Target, phosphoribosyl-AMP cyclohydrolase: MIDLDTLKYENGLILAVVQDQKSREVLMCAYMNREALEKTVKTGIAHFWSRSRKQLWKKGETSGHLQKVKEIRIDCDMDSVLLLVEQVGGACHMGYRSCFYRNLKGEVVGEKVFEPKDVY

Starting nanobody, numbered sequentially along the chain: DVQLVESGGGLVQAGGSLRLSCAASGFTLSEYNMYWGRQAPGKGREWVSGIYALFDVTAYASSVKGRFTISRDNAKNTLYLQMNNLKPEDTALYYCVKELRPGGYYYYDPEDNVYWGQGTQVTVSS

Predicted structure:
């Protein structure tokens, strides 16, 4: 049984990588503080900490595009977590399945799965 | 009917150890988020430790981390708190706490509705 308090937080934060549990596509990265991680394990719904807004956020609360966490893995240094999720809709507010929808040339290479105006 | 029966409290000298037990009946303990809480004389209730059922993850209050260990025995339907290196400030009535709903996926934040046991007294003398 893992103890949440053995993870290595940097300035109160741990990096979370979010991956689609079926396709294994990386959907996004975000930071969690201890409260966000605790809410995530309590409810099974991904919660993160917004560094810019300085607040807890429940992924998909507004859009309904929740991330149901099926498995949590810890990296070898215990300073990041991998969330294997069932992603409702798309992870990106711009309508893409993954937040990693552009390449370094600025070209869209990701799948668009909803129109933001229909959700937000 | 749901029952939580705490035991294992007592008088112990500082530096000593105690193991608290919470025998549960009327529900399968491993399906629920379970906690230990405590209340010192003249103080409010304090969350001490928990097991979150969905991922079997434990968590601790900073004041007890490294000294206390929460565990459960599913065959006995019993929650435990192993308390080592006890300090006078650990003196309190200790409660077993059960969330009312089973652990699982909640798309909305559930209300903090919990069931409390009667408690077992822990007194740590210097």
């Amino acid at each position: 049984m893992i103890d949440l308090d053995t993870l290595k937080y940097e300035n109160g934060l741990i990096l979370a990588v979010v991956q689609d549990q079926k396709s294994r596509e990386v959907l996004m990265c975000a930071y969690m503080n201890r409260e966000a991680l605790e809410k995530t394990v309590k409810t099974g719904i991904a919660h993160f900490w917004s560094r810019s807004r300085k607040q807890l956020w429940k992924k998909g609360e507004t859009s309904g595009h929740l991330q149901k966490v099926k498995e949590i893995r810890i990296d070898c240094d215990m300073d990041s977590v991998l969330l294997l999720v069932e992603q409702v809709g798309g992870a990106c507010h711009m309508g893409y399945r993954s937040c990693f929808y552009r390449n370094l040339k600025g070209e869209v290479v990701g799948e668009k799965v909803f129109e933001p105006k229909d959700v937000y | 009917d749901v029952q939580l029966v705490e035991s294992g409290g007592g008088l112990v000298q500082a530096g000593g150890s105690l193991r608290l037990s919470c025998a549960a009946s009327g529900f399968t303990l491993s399906e629920y988020n379970m906690y230990w809480g405590r209340q010192a004389p003249g103080k409010g209730r304090e969350w001490v430790s928990g097991i979150y059922a969905l991922f079997d993850v434990t968590a601790y209050a900073s004041s007890v981390k490294g000294r206390f260990t929460i565990s459960r025995d599913n065959a006995k339907n019993t929650l435990y708190l192993q308390m080592n290196n006890l300090k006078p400030e650990d003196t309190a009535l200790y409660y077993c706490v059960k969330e009312l709903r089973p652990g699982g996926y909640y798309y909305y934040d559930p209300e903090d509705n919990v069931y409390w046991g009667q408690g077992t007294q822990v007194t740590v003398s210097s």

All structures and outcomes here come from computation, not from experiment.

## Step 1: Pro110Asp

Applied to the starting design, which is the first reference, Pro110Asp is predicted to be binding-neutral. Neither residue at this CDR3 position holds a steady contact with the target. Nearby, binder Tyr107 loses its backbone hydrogen bond to target Lys58 and its packing against Leu66, at no apparent cost. The reference is unchanged.

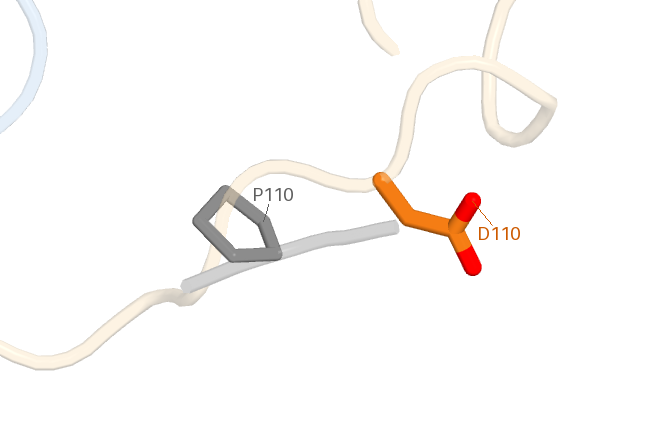
Pro110Asp, with the old side chain in gray and the new one in orange; target residues, blue in the close-ups, are too distant to appear here. Throughout, dashed lines are the polar contacts of just the one model drawn; some don't hold up in repeat predictions, and the text doesn't count them.

## Step 2: Gly104Arg

The computed verdict on Gly104Arg is an equivalent binder. The CDR3 glycine only grazes target Lys42, Thr43 and Gly44, and arginine finds no lasting partner. Binder Tyr106 takes over packing on target Gly44 and Lys68 from binder Tyr105, which also loses its hydrogen bond to target Val69, while binder Arg72 reaches target Met1. These shifts may cancel out, and the arginine is not kept.

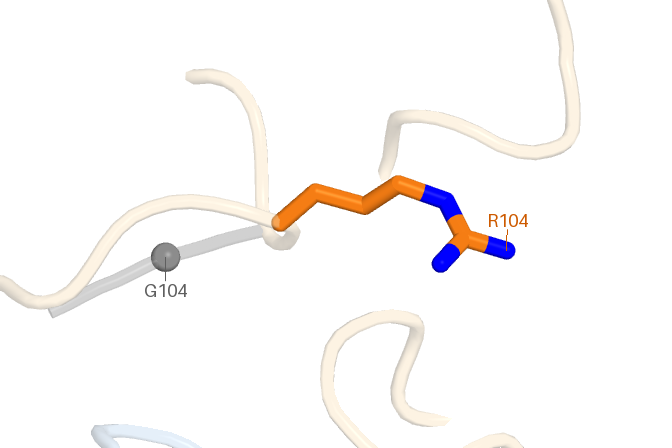
Gly104Arg, with no target residue near enough to draw.

## Step 3: Asn33Trp and Asp56Asn

Consider Asn33Trp with Asp56Asn: the pair badly hurts predicted binding and is dropped. In the reference, Asn33 in CDR1 just brushes target Lys42, and Asp56 in CDR2 brushes target Met1 and Ile2. The variant cannot be placed reliably on the target. Tryptophan may be too bulky here, but such faint contacts do not establish a cause.

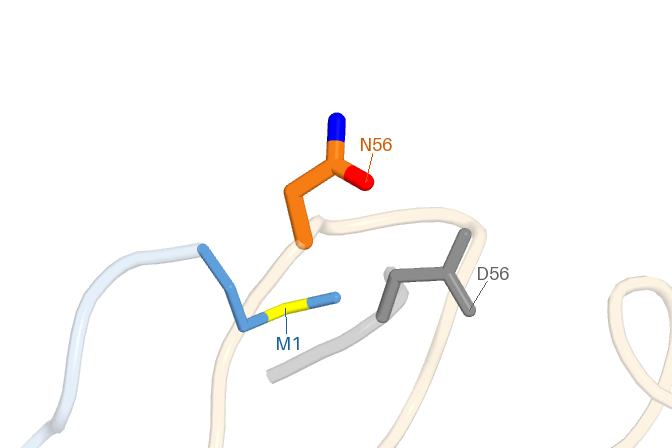
Asp56Asn beside target Met1.

## Step 4: Tyr105Ile

Applied to the reference, Tyr105Ile disfavors predicted binding. The CDR3 tyrosine rests against target Gly44, Lys68 and Val69 and hydrogen-bonds to the Val69 backbone. Isoleucine packs against Gly44, Ile45 and Lys68, but it is shorter and has no hydroxyl. Losing the hold on Val69 probably explains the decline, and tyrosine stays.

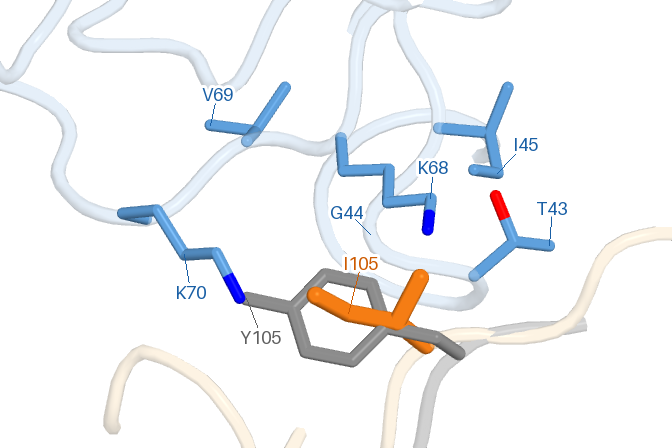
Tyr105Ile among target Gly44, Ile45, Lys68 and Val69.

## Step 5: Tyr52His and Tyr106Ile

For Tyr52His with Tyr106Ile, the predicted verdict is a severely impaired binder, with no dependable pose. Binder Tyr52 in CDR2 hydrogen-bonds to target Glu38 and lies across Glu38, Val41 and Lys42, a helix face that the smaller histidine may not span. Binder Tyr106 bonds backbone to backbone with target Thr43, which a β-branched residue could disturb. Either substitution may be responsible, and neither is kept.

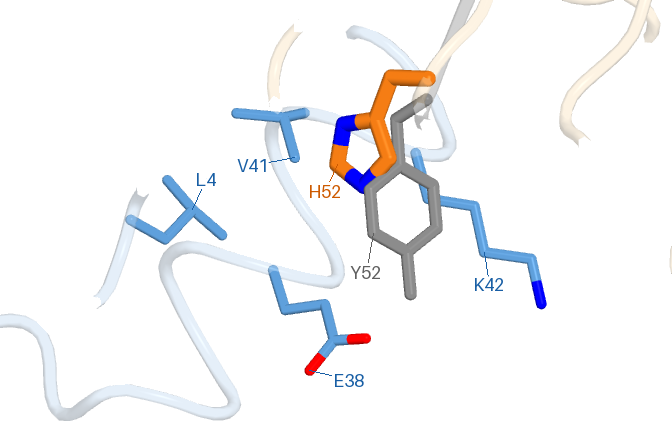
Tyr52His overlaid on the reference pose, with target Leu4, Glu38, Val41 and Lys42.

## Step 6: Phe55Leu and Thr58Glu

Take Phe55Leu and Thr58Glu, both in CDR2: together they greatly hurt modelled binding and are set aside. Binder Phe55 covers a hydrophobic patch of target Val41, Val69 and Ile72. Binder Thr58 lies against target Met1 and pairs its backbone with Ile2 and Leu4. The variant's placement is uncertain, but leucine may underfill the patch, and glutamate may be repelled by target Asp3.

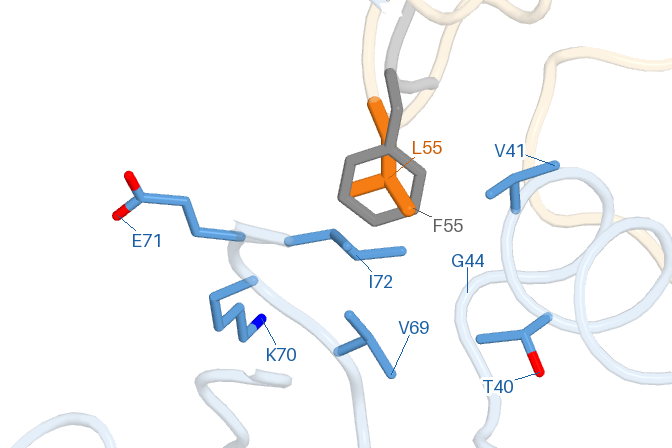
Phe55Leu facing target Val41, Val69, Lys70 and Ile72.

## Step 7: Thr58Ile and Pro110Asp

Applied to the reference, Thr58Ile with Pro110Asp favors predicted binding, and this variant becomes the reference. Binder Ile58 gives up threonine's side-chain hydrogen bond to target Ile2, keeps the backbone pairing with Ile2 and Leu4, and packs against Asp3 as well as Met1. Elsewhere, binder Asn33 and Tyr105 gain hydrogen bonds to the backbone of target Lys42 and Thr43 respectively, and binder Phe55 reaches target Lys70.

Binder Asp110 has no stable contact and is neutral alone in step 1. The gain therefore probably comes from isoleucine, whose larger nonpolar surface may fit the target's N-terminus better.

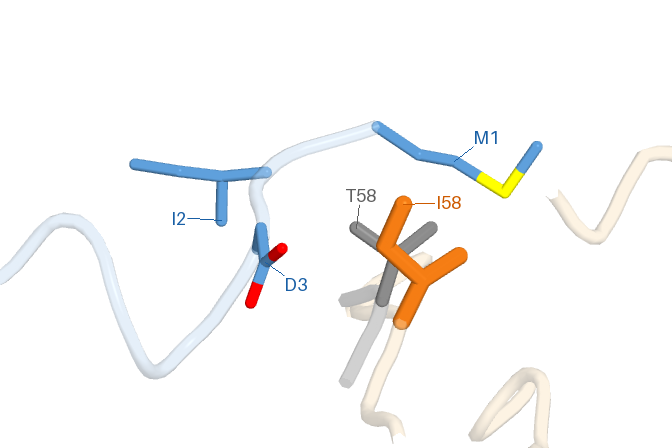
Thr58Ile alongside target Met1, Ile2 and Asp3.

## Step 8: Tyr52Arg and Tyr106Trp

The computed verdict on Tyr52Arg with Tyr106Trp is a greatly impaired binder, so the reference stands. No trustworthy pose emerges. Arginine could in principle pair with target Glu38, but it lacks the ring that binder Tyr52 lays over target Val41 and Lys42. Tryptophan may also crowd target Thr43, against which binder Tyr106 now rests.

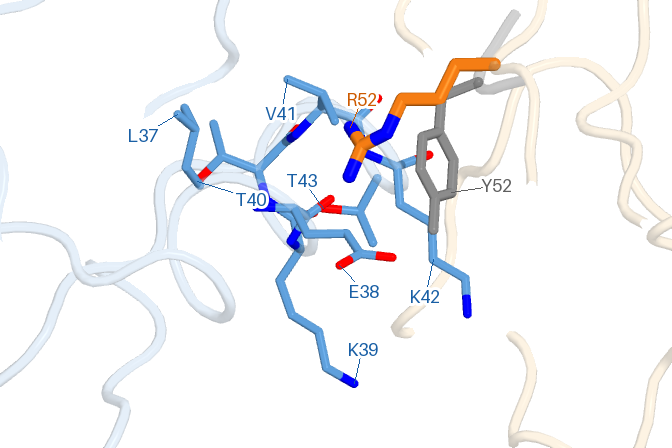
Tyr52Arg overlaid on the reference pose, with target residues Leu37 through Thr43.

## Step 9: Tyr52Asp and Gly104Asn

Consider Tyr52Asp with Gly104Asn: the pair sharply hurts predicted binding, leaves the pose unresolved and is discarded. Aspartate at binder position 52 removes the aromatic packing and would put a negative charge near target Glu38. Binder Gly104 only skims target Lys42 and Thr43, so position 52 is the likelier cause, although it is not tested alone.

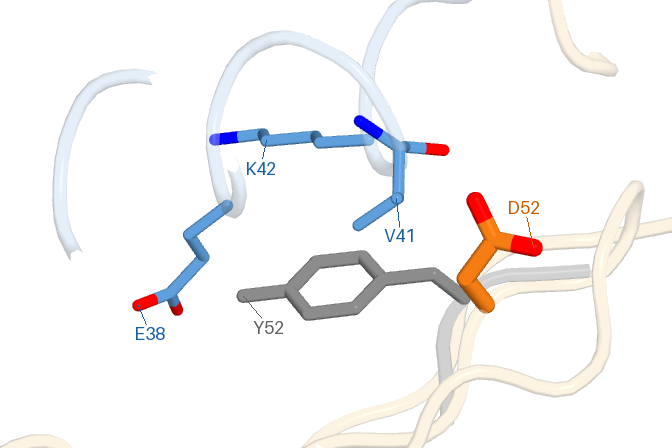
Tyr52Asp overlaid on the reference pose, with target Glu38, Val41 and Lys42.

## Step 10: Val57Glu

Applied to the reference, Val57Glu strongly disfavors predicted binding. The CDR2 valine nestles against target Leu4 and Val41, whereas the variant has no convincing placement. Burying a carboxylate between these nonpolar side chains would strip away its water without supplying a partner, which probably accounts for the loss. Valine stays.

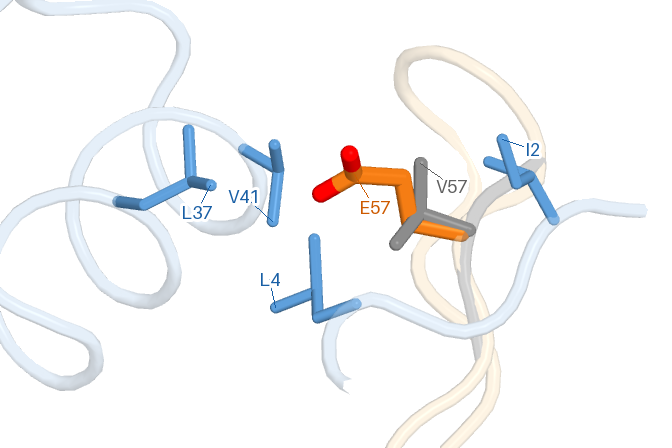
Val57Glu overlaid on the reference pose, with target Ile2, Leu4, Leu37 and Val41.

## Step 11: Asp56Glu and Asp109Thr

For Asp56Glu with Asp109Thr, the predicted verdict is an equivalent binder. Either acidic residue at binder position 56 leans on target Met1, and neither aspartate nor threonine at CDR3 position 109 engages the target steadily in this background. The unchanged contacts fit the outcome, and neither substitution is carried forward.

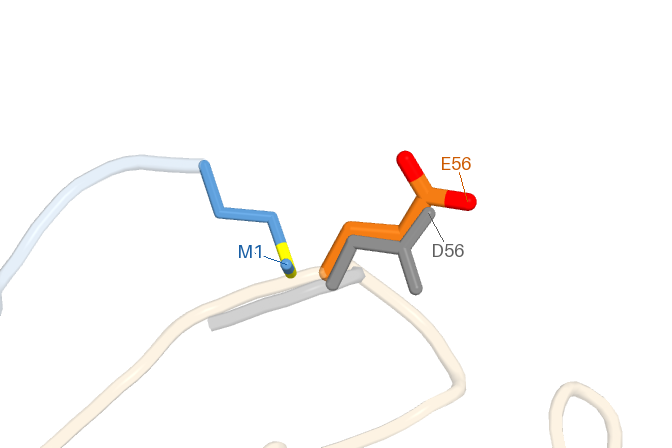
Asp56Glu next to target Met1.

## Step 12: Leu54Lys and Tyr106Gln

Take Leu54Lys with Tyr106Gln: the pair helps modelled binding, and both enter the reference. In CDR2, Leu54 hardly reaches the target, while lysine packs against target Gly44. In CDR3, Gln106 keeps the packing on target Thr43 and takes over the backbone hydrogen bond to it from binder Tyr105.

Binder Tyr105 and Tyr107 also settle against target Ile45, and binder Asp109 forms a salt bridge with target Lys39, although binder Phe55 loses touch with target Lys70. A better-seated CDR3 may explain the gain, but the credit cannot be divided between the substitutions.

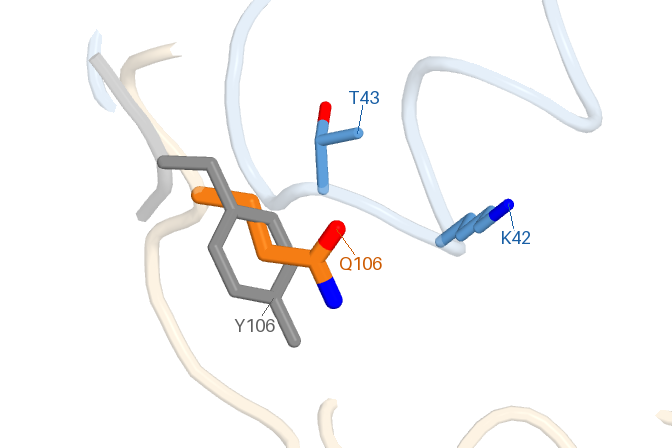
Tyr106Gln beside target Lys42 and Thr43.

## Step 13: Tyr52Glu and Tyr105Ala

Applied together, Tyr52Glu and Tyr105Ala heavily disfavor predicted binding, giving no reliable pose, and the reference is retained. Glutamate would face the like charge of target Glu38. Alanine cannot reproduce binder Tyr105's packing across target Gly44, Ile45, Lys68 and Val69, or its hydrogen bond to the Val69 backbone. Both losses plausibly contribute.

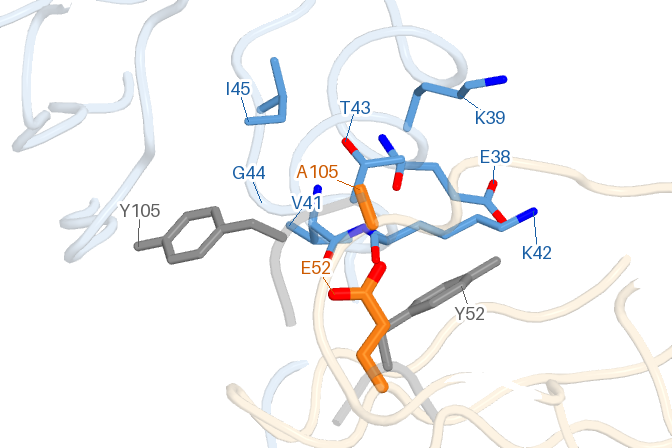
Tyr105Ala and Tyr52Glu overlaid on the reference pose, with target Glu38, Val41, Lys42, Gly44 and Ile45.

## Step 14: Gly104Lys

The computed verdict on Gly104Lys is an improved binder, which becomes the reference. Glycine grazes target Lys42 through Gly44 and lysine makes no persistent contact, so the effect appears indirect. Binder Tyr107 gains packing on target Gly44 and Val69 and a hydrogen bond to the Val69 backbone, while binder Tyr105 leaves target Gly44, Ile45 and Lys68.

Lysine may encourage a different CDR3 conformation. Arginine is neutral here in step 2, so adding positive charge or replacing glycine is not sufficient, and the benefit may depend on the substitutions adopted since.

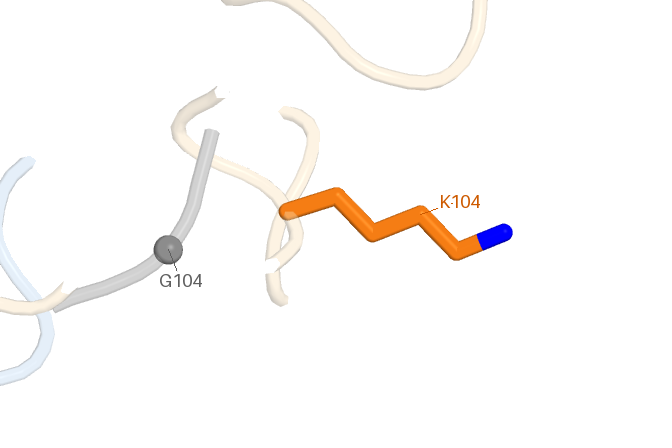
Gly104Lys, with the old binder overlaid on the new pose and no target residue in range.

## Step 15: Tyr35Leu and Tyr108Phe

Consider Tyr35Leu with Tyr108Phe: the pair severely hurts predicted binding and is not kept. Binder Tyr108 hydrogen-bonds to the backbone of target Lys42, and both packs and pairs backbones with Thr43. Phenylalanine, lacking the hydroxyl, keeps none of this. Binder Asn33 also loses its bond to target Lys42 and binder Tyr107 leaves target Gly44 and Ile45, though binder Tyr105 picks up target Lys39.

The missing hydroxyl is a plausible cause. However, Tyr35 in CDR1, which only brushes target Lys42, might support the loop in a way leucine cannot.

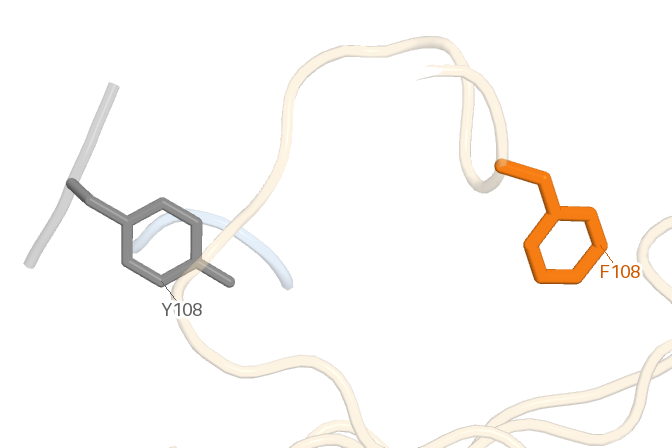
Tyr108Phe, with the old binder overlaid on the new pose and no target residue close enough to show.

## Step 16: Val57Leu and Gln106Asp

Applied to the reference, Val57Leu with Gln106Asp strongly disfavors modelled binding, and both are dropped. Binder Leu57 keeps valine's contacts with target Leu4 and Val41 and adds Ile2. Binder position 106 only skims target Thr43 before and after, and binder Asp109 stops packing against target Lys58. These small changes do not explain so large a decline.

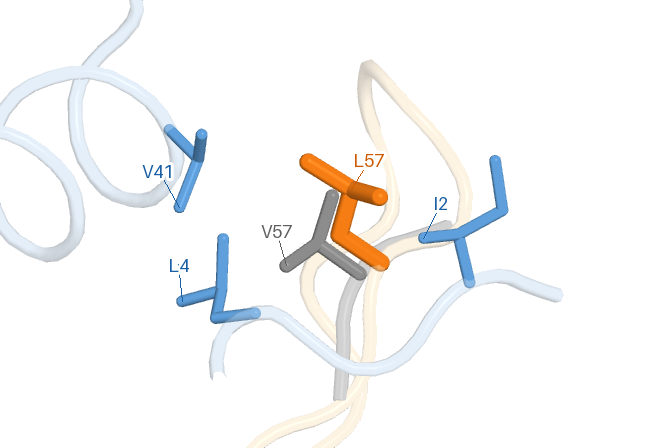
Val57Leu against target Ile2, Leu4 and Val41.

## Step 17: Phe55Ala and Ile58Ala

For Phe55Ala with Ile58Ala, the predicted verdict is a greatly impaired binder with no settled pose, so the reference holds. Binder Phe55 covers target Val41, Val69, Glu71 and Ile72, and binder Ile58 lies against target Met1 and Asp3. Alanines could still form backbone bonds, but probably leave too little nonpolar surface to seat CDR2.

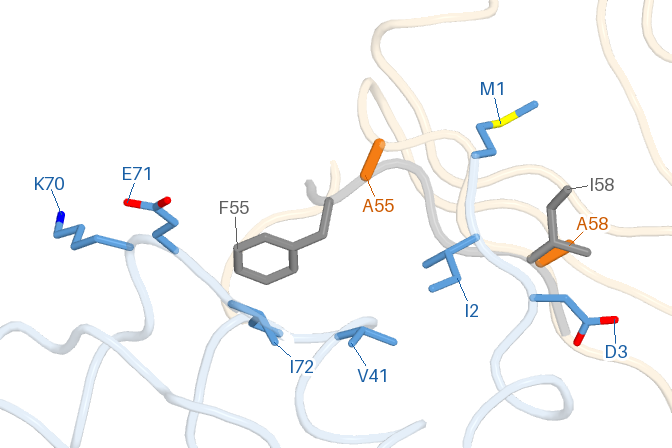
Phe55Ala and Ile58Ala overlaid on the reference pose, with target Met1, Asp3, Val41, Glu71 and Ile72.

## The resulting design

The best design is the reference from step 14, carrying Leu54Lys, Thr58Ile, Gly104Lys, Tyr106Gln and Pro110Asp. It is predicted to bind far better than the start, with a confidently modelled interface.

Final sequence: DVQLVESGGGLVQAGGSLRLSCAASGFTLSEYNMYWGRQAPGKGREWVSGIYAKFDVIAYASSVKGRFTISRDNAKNTLYLQMNNLKPEDTALYYCVKELRPGKYQYYDDEDNVYWGQGTQVTVSS

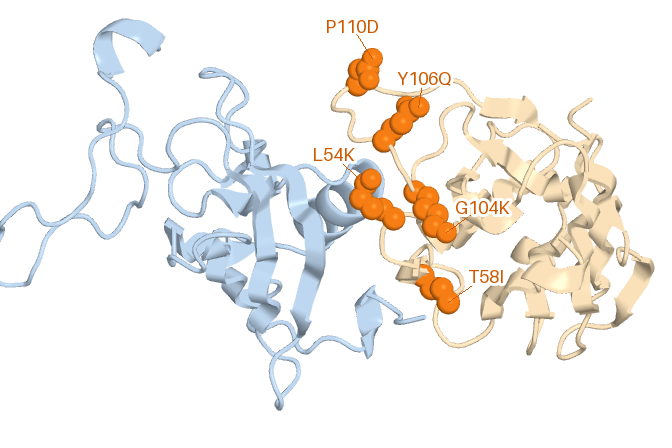
The final complex, with the target in pale blue, the binder in pale orange and side chains that differ from the start as orange spheres.

## What the target wants

The predictions favor a largely nonpolar CDR2 face: Phe55 on the patch around target Val41, Val69 and Ile72, Val57 against target Leu4 and Val41, and Ile58 paired with the target's N-terminal backbone. They also favor tyrosine at binder position 52, bonded to target Glu38. Every variant replacing it fares far worse, though each carries a second substitution.

In CDR3, the favored arrangement has Tyr107 and Tyr108 offering their hydroxyls to the backbone of target Val69 and Lys42, with Lys104 apparently helping indirectly. Binder Lys54 and Gln106 are supported only as a pair. Around this core, binder Lys65, Glu99 and Asp109 form modelled salt bridges with target Asp5, Lys42 and Lys58 respectively.

The predictions argue against an acidic residue at binder position 57 and, less directly, against shrinking Phe55 and Ile58 or removing tyrosines that hydrogen-bond to the target.